Target: polymerase nucleotidyl transferase domain-containing protein, from bacteria.

Target sequence: MTDRLTIDREALAAFCRSNGIRKLSLFGSALRDDFGPESDVDVLVEFEEGVRPSLLTLAGLEARLRPFFGGRRVDLGRPEDLHPALADRIMRSAERQYERA

Starting nanobody, numbered sequentially along the chain: QVQLVESGGGLVQAGGSLRLSCTASGRTVSDYNMAWFRQAPGKERDRVSAIFSDGGSTWYHDSVKGRFTISRDNAKNTVYLQMNSLKPEDTAVYYCAATNSYFWIGIRRYRYWGQGTQVTVSS

Computed backbone of the complex, before any changes:
Amino acid sequence: MTDRLTIDREALAAFCRSNGIRKLSLFGSALRDDFGPESDVDVLVEFEEGVRPSLLTLAGLEARLRPFFGGRRVDLGRPEDLHPALADRIMRSAERQYERA
Amino acid sequence: QVQLVESGGGLVQAGGSLRLSCTASGRTVSDYNMAWFRQAPGKERDRVSAIFSDGGSTWYHDSVKGRFTISRDNAKNTVYLQMNSLKPEDTAVYYCAATNSYFWIGIRRYRYWGQGTQVTVSS
Repeated sequence: MTDRLTIDREALAAFCRSNGIRKLSLFGSALRDDFGPESDVDVLVEFEEGVRPSLLTLAGLEARLRPFFGGRRVDLGRPEDLHPALADRIMRSAERQYERA
Repeated sequence: QVQLVESGGGLVQAGGSLRLSCTASGRTVSDYNMAWFRQAPGKERDRVSAIFSDGGSTWYHDSVKGRFTISRDNAKNTVYLQMNSLKPEDTAVYYCAATNSYFWIGIRRYRYWGQGTQVTVSS
């Protein structure tokens, strides 16, 4: 998984700080052996307390994250946006890429 | 990408039953989170039921819980909505929809839609 994505950690951290993101994690196909060049990147974000982005802002963040993942399509959401049947497994298996100290 | 075609709609008396079918082509239905939505005249399109790619976990809107059953037949690449004890307020166009997103909140997450099938429940 990590071998197939080269992520500029410093640039990602700066992006997260400037956009009120407390934690950003990968899950889904990016963590599986079948992750390929056409795979989407599933991204889980948790925002700083008091930050409540609009749907338009979330869509904008989704688009602006693509350069960090090789231009791949990003599917961005919050833990409360996860399907209830899948949420516990996803939260347990997600791999942190950024977290505010 | 996936193409979805609904069938099985029609006119039915209150208390009756219908089974809707949503047949997919281009991809396997088990790879997607599938949902049925409905839209009554003058109302917003609402999710009625969903079946998830995790092996078939399901969800139902409270207004249909206990009356509607969603299921999947992977051999036929088809998702069904069995609708029992139908009421006039179930009258709507029913749409099959699919997403490969793990995030289900919001109608915009569903990228693939069928054409819709009319269900009319008369009293």

Every effect reported here rests on a computed assessment of a predicted interface, so neither structures nor outcomes are measured.

## Variant 1

What happens when the starting binder takes S57T in CDR2 together with Y102W, W104M and I105H in CDR3?

Prediction: The variant is a better predicted binder and becomes the parent. Where S57 only grazes target A85, T57 rests against target L86 and hydrogen bonds to R89. H105 keeps the packing of I105 on target D81 and adds a hydrogen bond to the L76 backbone. Binder F52 and W59 gain contact with target L86 and H83, respectively.

The other two changes give up contacts. W102 still lies against target F27, L86 and I90, but loses the tyrosine's packing on G28 and D42 and its hydrogen bonds with R32 and H83. M104 retains a backbone bond with target D81 and contact with H83, while letting go of L82 and P84. The gains seem to outweigh the losses, though no single change can take the credit.

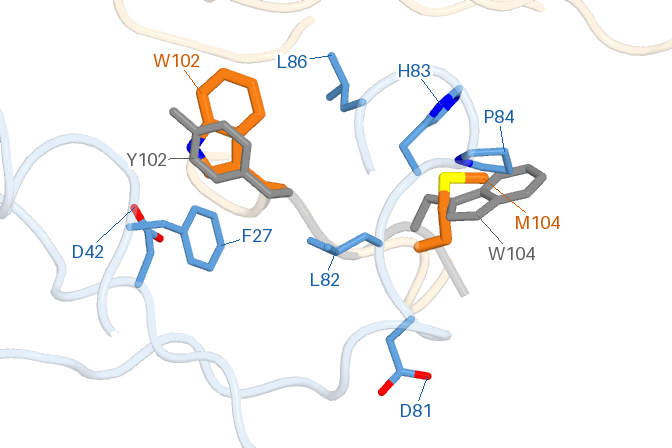
Y102W and W104M beside target F27, D81, H83 and L86, with old side chains gray, new ones orange and target residues blue. In every panel, a dashed line is a polar contact in that particular model; a bond that most other predictions lack is treated as absent in the text.

## Variant 2

How does the binder fare with F103H and H105N, both in CDR3?

Prediction: It is predicted to bind far worse, and the parent stays. In the parent, F103 nestles among target F27, L44, D75, L76, G77, D81 and L82, a pocket of strand and loop residues with a good deal of hydrophobic surface. The more polar histidine may suit it poorly, and N105 may not reproduce the contacts of H105 with target L76 and D81. The variant cannot be placed reliably, so its own contacts are unknown.

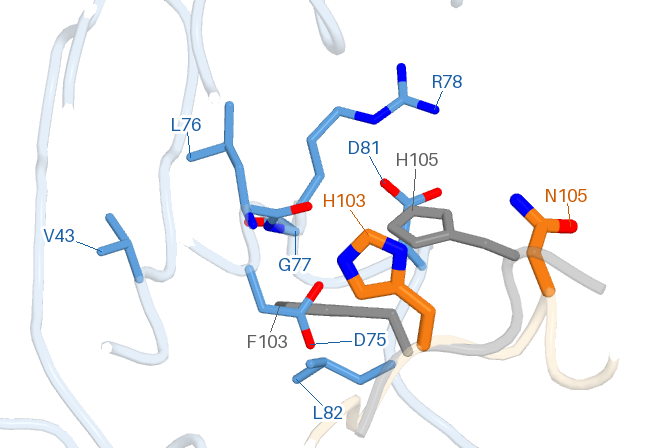
F103H and H105N with target D75, L76, G77, D81 and L82.

## Variant 3

What follows from pairing F103H with another CDR3 change, R109Y?

Prediction: The modelled interaction gets much weaker, and neither change is kept. The parent's R109 forms salt bridges with target E62 and D75, which a neutral tyrosine cannot make. Losing that charge may compound a poor fit at binder position 103, but there is no dependable pose to confirm it.

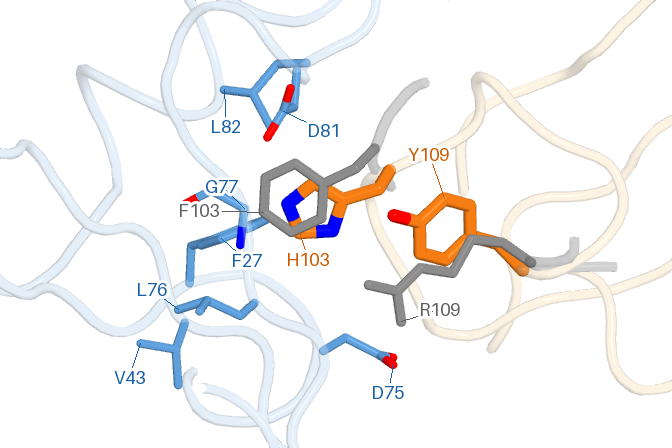
F103H and R109Y near target F27, D75, L76 and L82.

## Variant 4

Do the neighboring CDR3 changes F103I and M104T help or hurt?

Prediction: The pair is computed to be strongly unfavorable and is dropped. Isoleucine is hydrophobic, but its branched shape may not fill the space that the flat ring occupies between target F27 and L82. Threonine shortens the side chain that meets target H83. With the binding geometry uncertain, either change could be responsible.

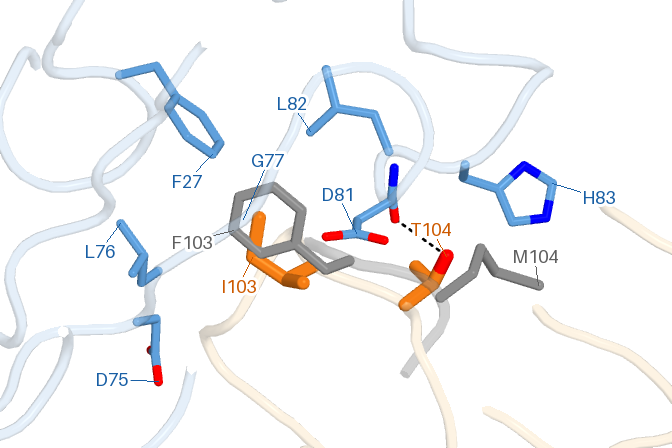
F103I and M104T alongside target F27, D81, L82 and H83.

## Variant 5

What is the effect of D54L in CDR2 combined with F103S?

Prediction: This variant comes out far behind in the prediction, leaving the parent in place. Leucine cannot form the salt bridge that binder D54 makes with R89 on a target helix, and a small, polar serine would probably leave the phenylalanine's pocket mostly empty. Both explanations are inferred from the parent, since the variant has no trustworthy placement.

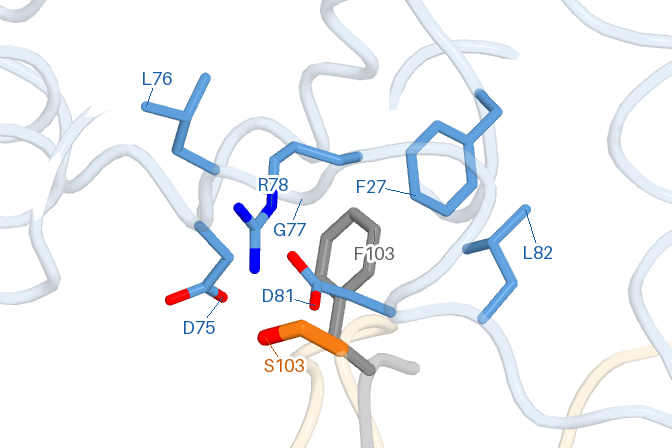
F103S among target F27, D75, L76, D81 and L82.

## Variant 6

How does F103L with R109Y compare with the parent?

Prediction: It is a poorer predicted binder and is not carried forward. Its pose is unresolved, but it lacks both the parent's ring at 103 and the charge that pairs with target E62 and D75. The setback is smaller than in variant 3, which differs only in having histidine at 103. In this background leucine is the better tolerated of the two, plausibly because it preserves hydrophobic character.

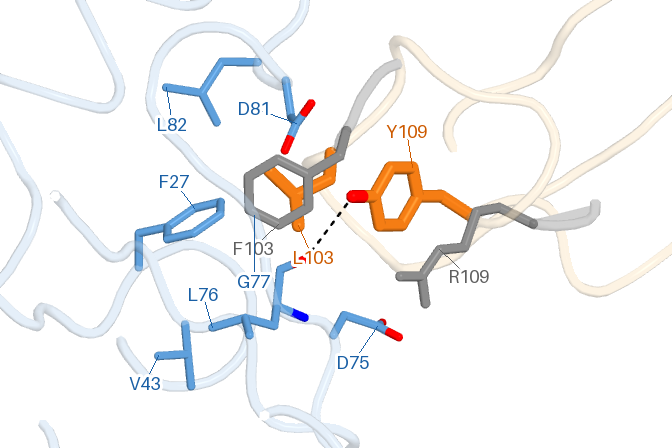
F103L and R109Y with target F27, V43, D75 and L82.

## Variant 7

What do S101T and M104I do in CDR3?

Prediction: The modelled interaction gets weaker, so the parent stands. Binder S101 hydrogen bonds to target D75, while M104 touches target H83 and shares a backbone bond with D81. Both replacements branch close to the main chain and might crowd or reshape this stretch of the loop, although no reliable structure is available to show it.

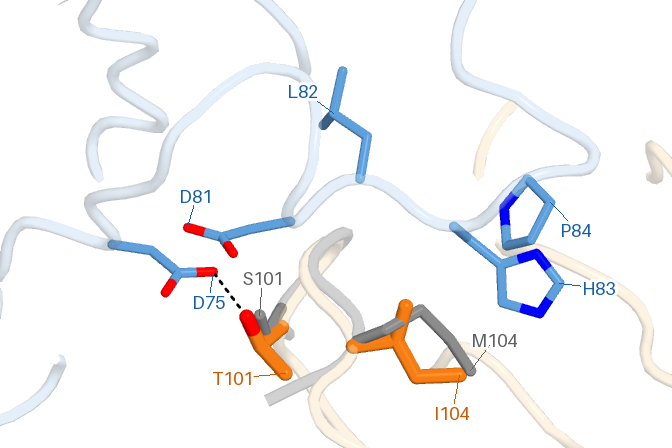
S101T and M104I beside target D75, D81 and H83.

## Variant 8

Where does the combination of S101A and F103L land?

Prediction: It lands far behind the parent in the prediction and is set aside, with no well-defined pose. Alanine has no hydroxyl to offer target D75. Because F103L costs less when paired with R109Y, the comparison suggests that the small polar contact of binder S101 matters, at least once the ring at 103 is gone.

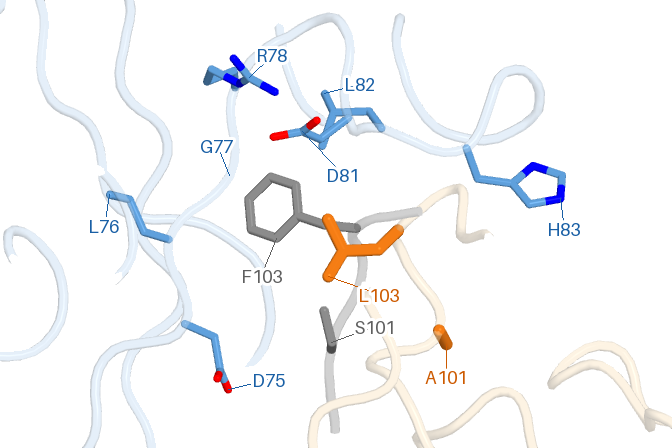
S101A and F103L near target D75, L76, L82 and H83.

## Variant 9

What happens when G106R and I107E put two charges into CDR3?

Prediction: The variant is predicted to bind better and becomes the parent. Neither G106 nor I107 has a lasting contact with the target. R106 now makes a salt bridge with target D81, despite also lying near the positive R78, while E107 remains out of contact.

Nearby, the backbone of binder W102 gains a hydrogen bond to target D75, and binder H105 adds a backbone bond with target D81 and packing on P84. Binder R109 loses its salt bridge with target E62. The new charge pair and a better-seated loop are plausible causes, but the two changes are not tested apart.

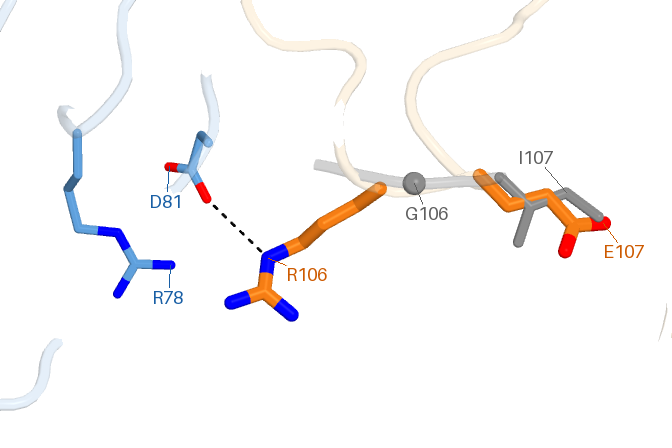
G106R and I107E with target R78 and D81, the old binder overlaid on the new pose.

## Variant 10

How does the binder respond to F103H plus R108L in CDR3?

Prediction: It becomes a much poorer predicted binder, and both changes are discarded. H103 keeps most of the phenylalanine's neighbors and adds hydrogen bonds to target D75 and the backbones of V43 and G77, but loses L44. L108 is free of the arginine's like-charge pairing with target R78, yet only brushes target L55, against which binder R106 now packs. One reading is that extra hydrogen bonds do not repay the cost of burying a polar ring in this pocket.

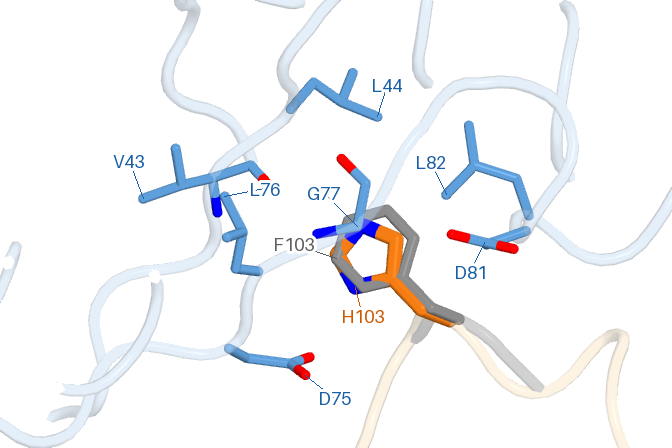
F103H surrounded by target V43, L44, D75, G77 and L82.

## Variant 11

Is W59F in CDR2, together with F103N, a gain or a loss?

Prediction: The changes are computed to be highly unfavorable, and the parent is retained. W59 lies against target H83 and A85, and phenylalanine offers them a smaller ring. Asparagine at 103 swaps a broad hydrophobic face for a short amide. Packing may suffer at both sites, though the variant's position on the target is too uncertain to tell.

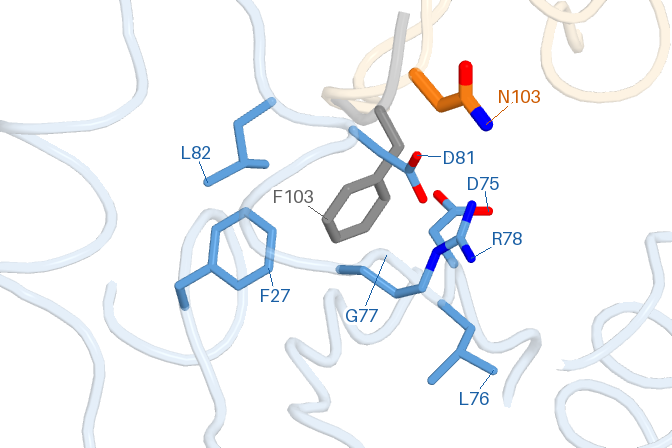
F103N with target F27, D75, L76, D81 and L82.

## Variant 12

What comes of F52V and W59P, both in CDR2?

Prediction: The variant is predicted to bind much worse and is not kept. F52 spans target H83 and L86, whereas V52 reaches only L86. P59 holds on to target H83 but loses A85.

The effects spread. Binder T57 leaves target L86, and the backbone bonds from binder W102 and M104 to target D75 and D81 disappear. New packing of binder T58 on target H83 and binder W102 on target I90 does not compensate. The CDR2 aromatics may therefore help seat CDR3 as well.

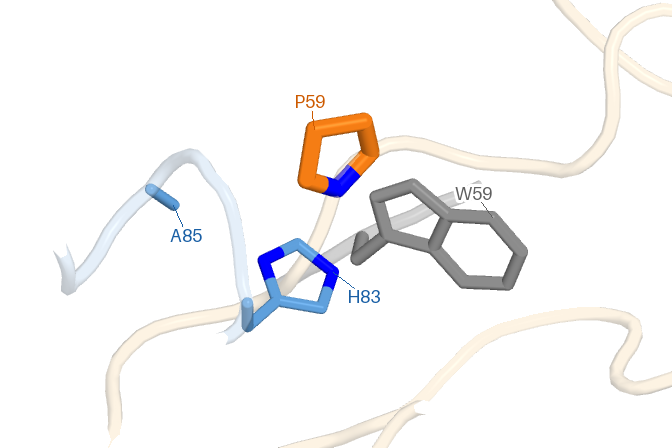
W59P beside target H83 and A85, with the old binder superimposed on the new pose.

## Variant 13

How do F52W and T57F in CDR2 affect the design?

Prediction: The modelled interaction gets far weaker, and the parent carries on. Binder F52 and T57 both lean on target L86, so enlarging the two together may overcrowd that surface. Phenylalanine also lacks the threonine's hydroxyl. No convincing pose emerges to test either idea.

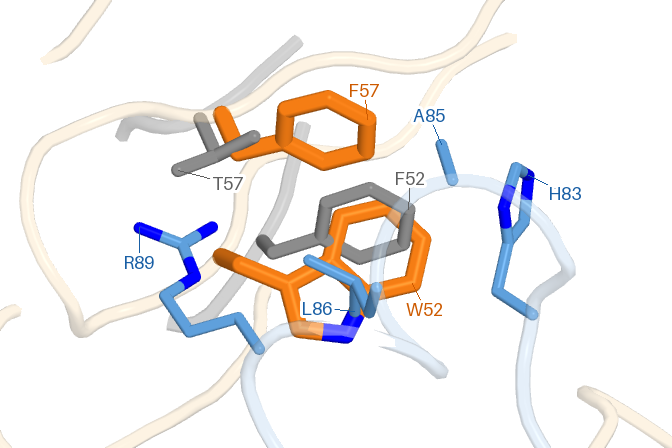
F52W and T57F near target H83, A85, L86 and R89.

## Variant 14

What is the result of F52H in CDR2 with F103E in CDR3?

Prediction: This is a far poorer predicted binder, so neither change survives. Histidine makes the ring that meets target H83 and L86 more polar. Glutamate would bring a negative charge into a partly hydrophobic pocket already bordered by target D75 and D81. Repulsion and the cost of burying a charge are likely penalties, though the variant's contacts cannot be established.

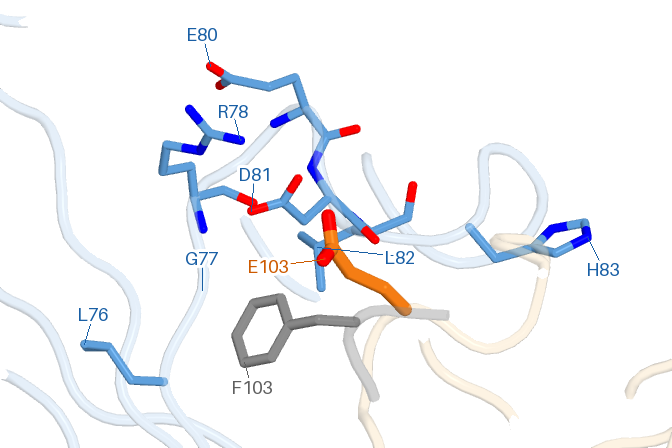
F103E with target L76, E80, D81 and L82, the variant overlaid on the parent's pose.

## Variant 15

How does the binder do with D54P and W59L in CDR2 plus F103H and R109E in CDR3?

Prediction: It falls far behind in the prediction, and the parent is unchanged. P54 cannot form a salt bridge with target R89, and E109 would face target D75 with a like charge where arginine supplies an opposite one. The aromatic side chains at binder 59 and 103 are replaced too. With several possible causes and no settled pose, the loss cannot be assigned to any one change.

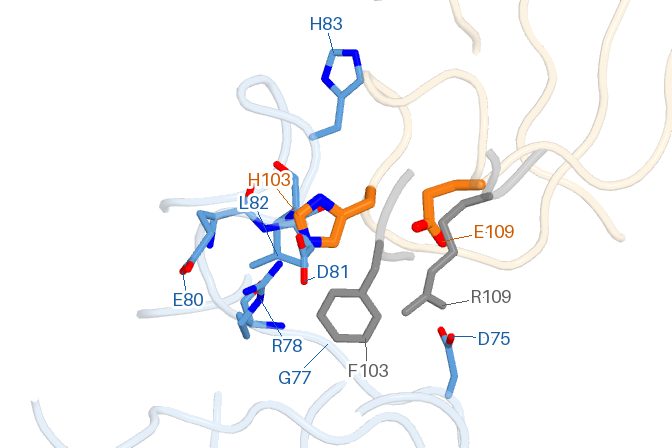
F103H and R109E near target D75, R78, D81 and L82, with the variant placed on the parent's pose.

## Variant 16

What happens with D54N and W59R in CDR2 alongside N100E and F103W in CDR3?

Prediction: The set is computed to be very unfavorable and is not adopted. W103 keeps the pocket contacts of F103, adds target V43 and hydrogen bonds to D42. E100 forms a salt bridge with target R32, where N100 only skims D40 and D75. Binder W102 also picks up target G28 and D42.

However, the binder shifts and CDR2 loses its grip. N54 gives up the salt bridge with target R89 and merely grazes H83, and R59 makes no consistent contact. Binder F52 comes off target H83, and both it and T57 leave target L86. Added CDR3 contacts apparently cannot replace this part of the interface.

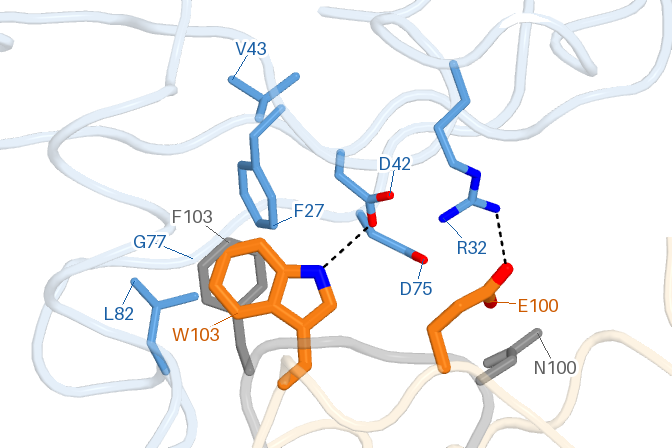
N100E and F103W with target F27, R32, D42, V43 and D75.

## Variant 17

What do D54G in CDR2 and R109G in CDR3 do together?

Prediction: The variant is predicted to bind worse, and the parent remains. Neither glycine holds a contact with the target, so the salt bridges with target R89 and D75 vanish, as does the hydrogen bond to the L76 backbone. Binder F52 gains packing on target A85. The lost charge pairs probably contribute, though glycine's flexibility could also play a part.

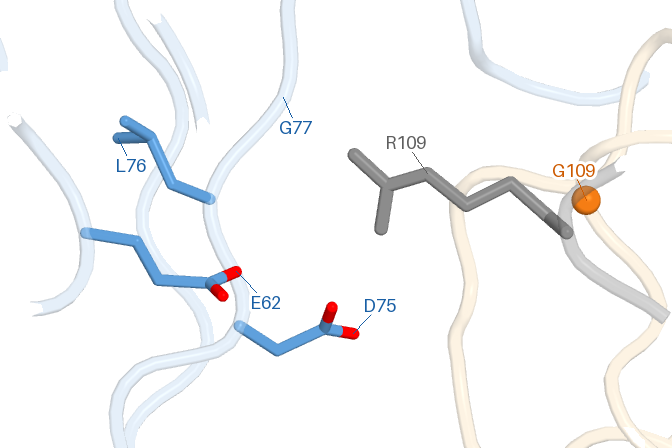
R109G beside target E62, D75, L76 and G77.

## Variant 18

How does T28S in CDR1 with R108N in CDR3 turn out?

Prediction: It comes out ahead in the prediction and becomes the parent. Binder position 28 has no regular target contact before or after. R108 packs against target L55 but sits near the positive R78, while N108 engages neither, and binder R106 gains packing on target D81. Relief of charge repulsion is a reasonable inference, although T28S may contribute. R108L also removes this charge in variant 10, where F103H may mask any benefit.

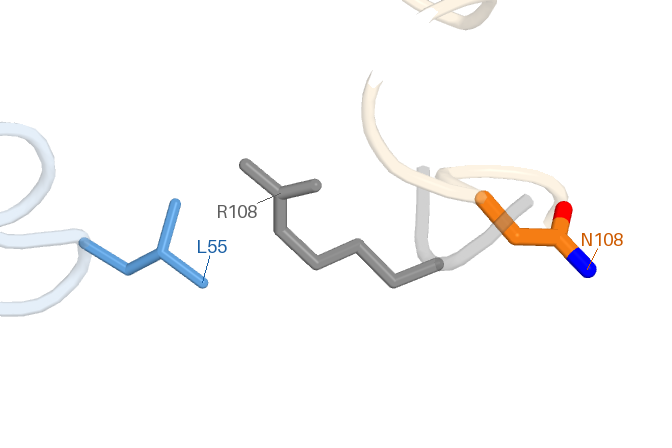
R108N shown with target L55.

## Variant 19

What is the effect of T57I in CDR2 and S101N in CDR3?

Prediction: The modelled interaction becomes much weaker, and the parent is kept. I57 loses both the threonine's packing on target L86 and its hydrogen bond to R89. N101 no longer bonds to target D75 and only brushes H83 and L86. Binder W102 also loses its backbone bond to target D75, and binder R106 its packing on target D81. Small hydroxyl side chains appear to fit these sites, though their separate contributions are unknown.

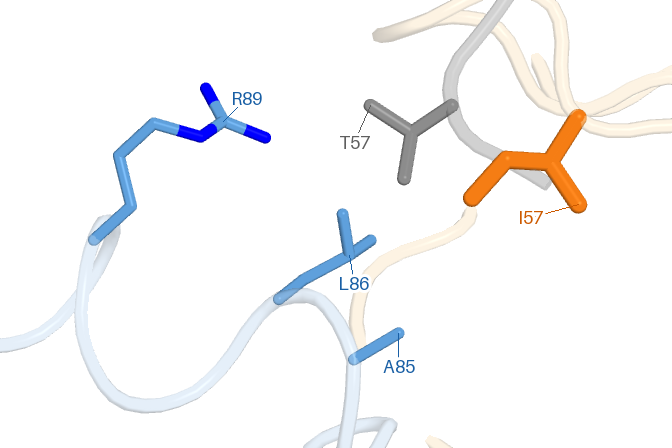
T57I near target A85, L86 and R89.

## The resulting design

Variant 18 is the best overall, carrying T28S, S57T, Y102W, W104M, I105H, G106R, I107E and R108N. It is predicted to bind far better than the starting nanobody, with moderate confidence in the modelled interface.

Final sequence: QVQLVESGGGLVQAGGSLRLSCTASGRSVSDYNMAWFRQAPGKERDRVSAIFSDGGTTWYHDSVKGRFTISRDNAKNTVYLQMNSLKPEDTAVYYCAATNSWFMHRENRYRYWGQGTQVTVSS

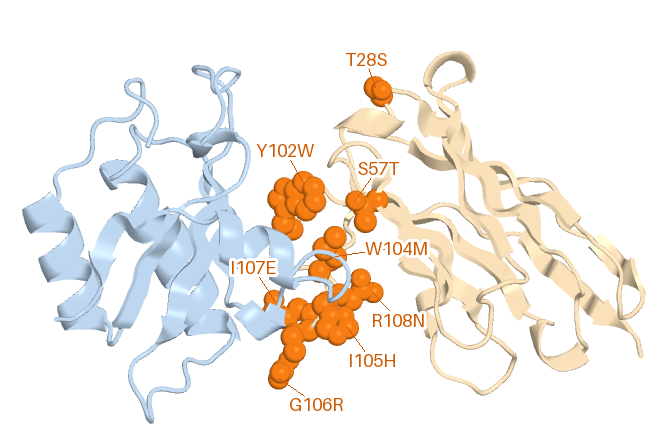
The whole final complex, with the target pale blue, the binder pale orange and side chains that differ from the start as orange spheres.

## What this target wants from a binder

The predictions favor phenylalanine at binder 103, in the pocket that includes target F27, L44, L76 and L82. Every variant replacing it falls behind, whether the substitute is polar, charged, aliphatic or larger, although it is never changed alone. Beside it, the favored design has a small hydroxyl at 101 for target D75, an aromatic at 102 against target F27 and L86, and H105 and R106 against target D81.

In CDR2, the predictions favor aromatic F52 and W59 over the target loop bearing H83, A85 and L86, with an acidic D54 and a small, polar T57 facing target R89. Charge appears best matched locally, with arginine at binder 109 for target D75 and a neutral residue at 108, where arginine sits near target R78.

The changes to avoid, all judged from combinations, are replacing binder F103 or S101, shrinking both CDR2 aromatics, adding bulk at 52 and 57 together, and removing the salt bridges at 54 and 109. The predictions favor keeping CDR2 and CDR3 engaged together over enriching one loop's contacts at the other's expense.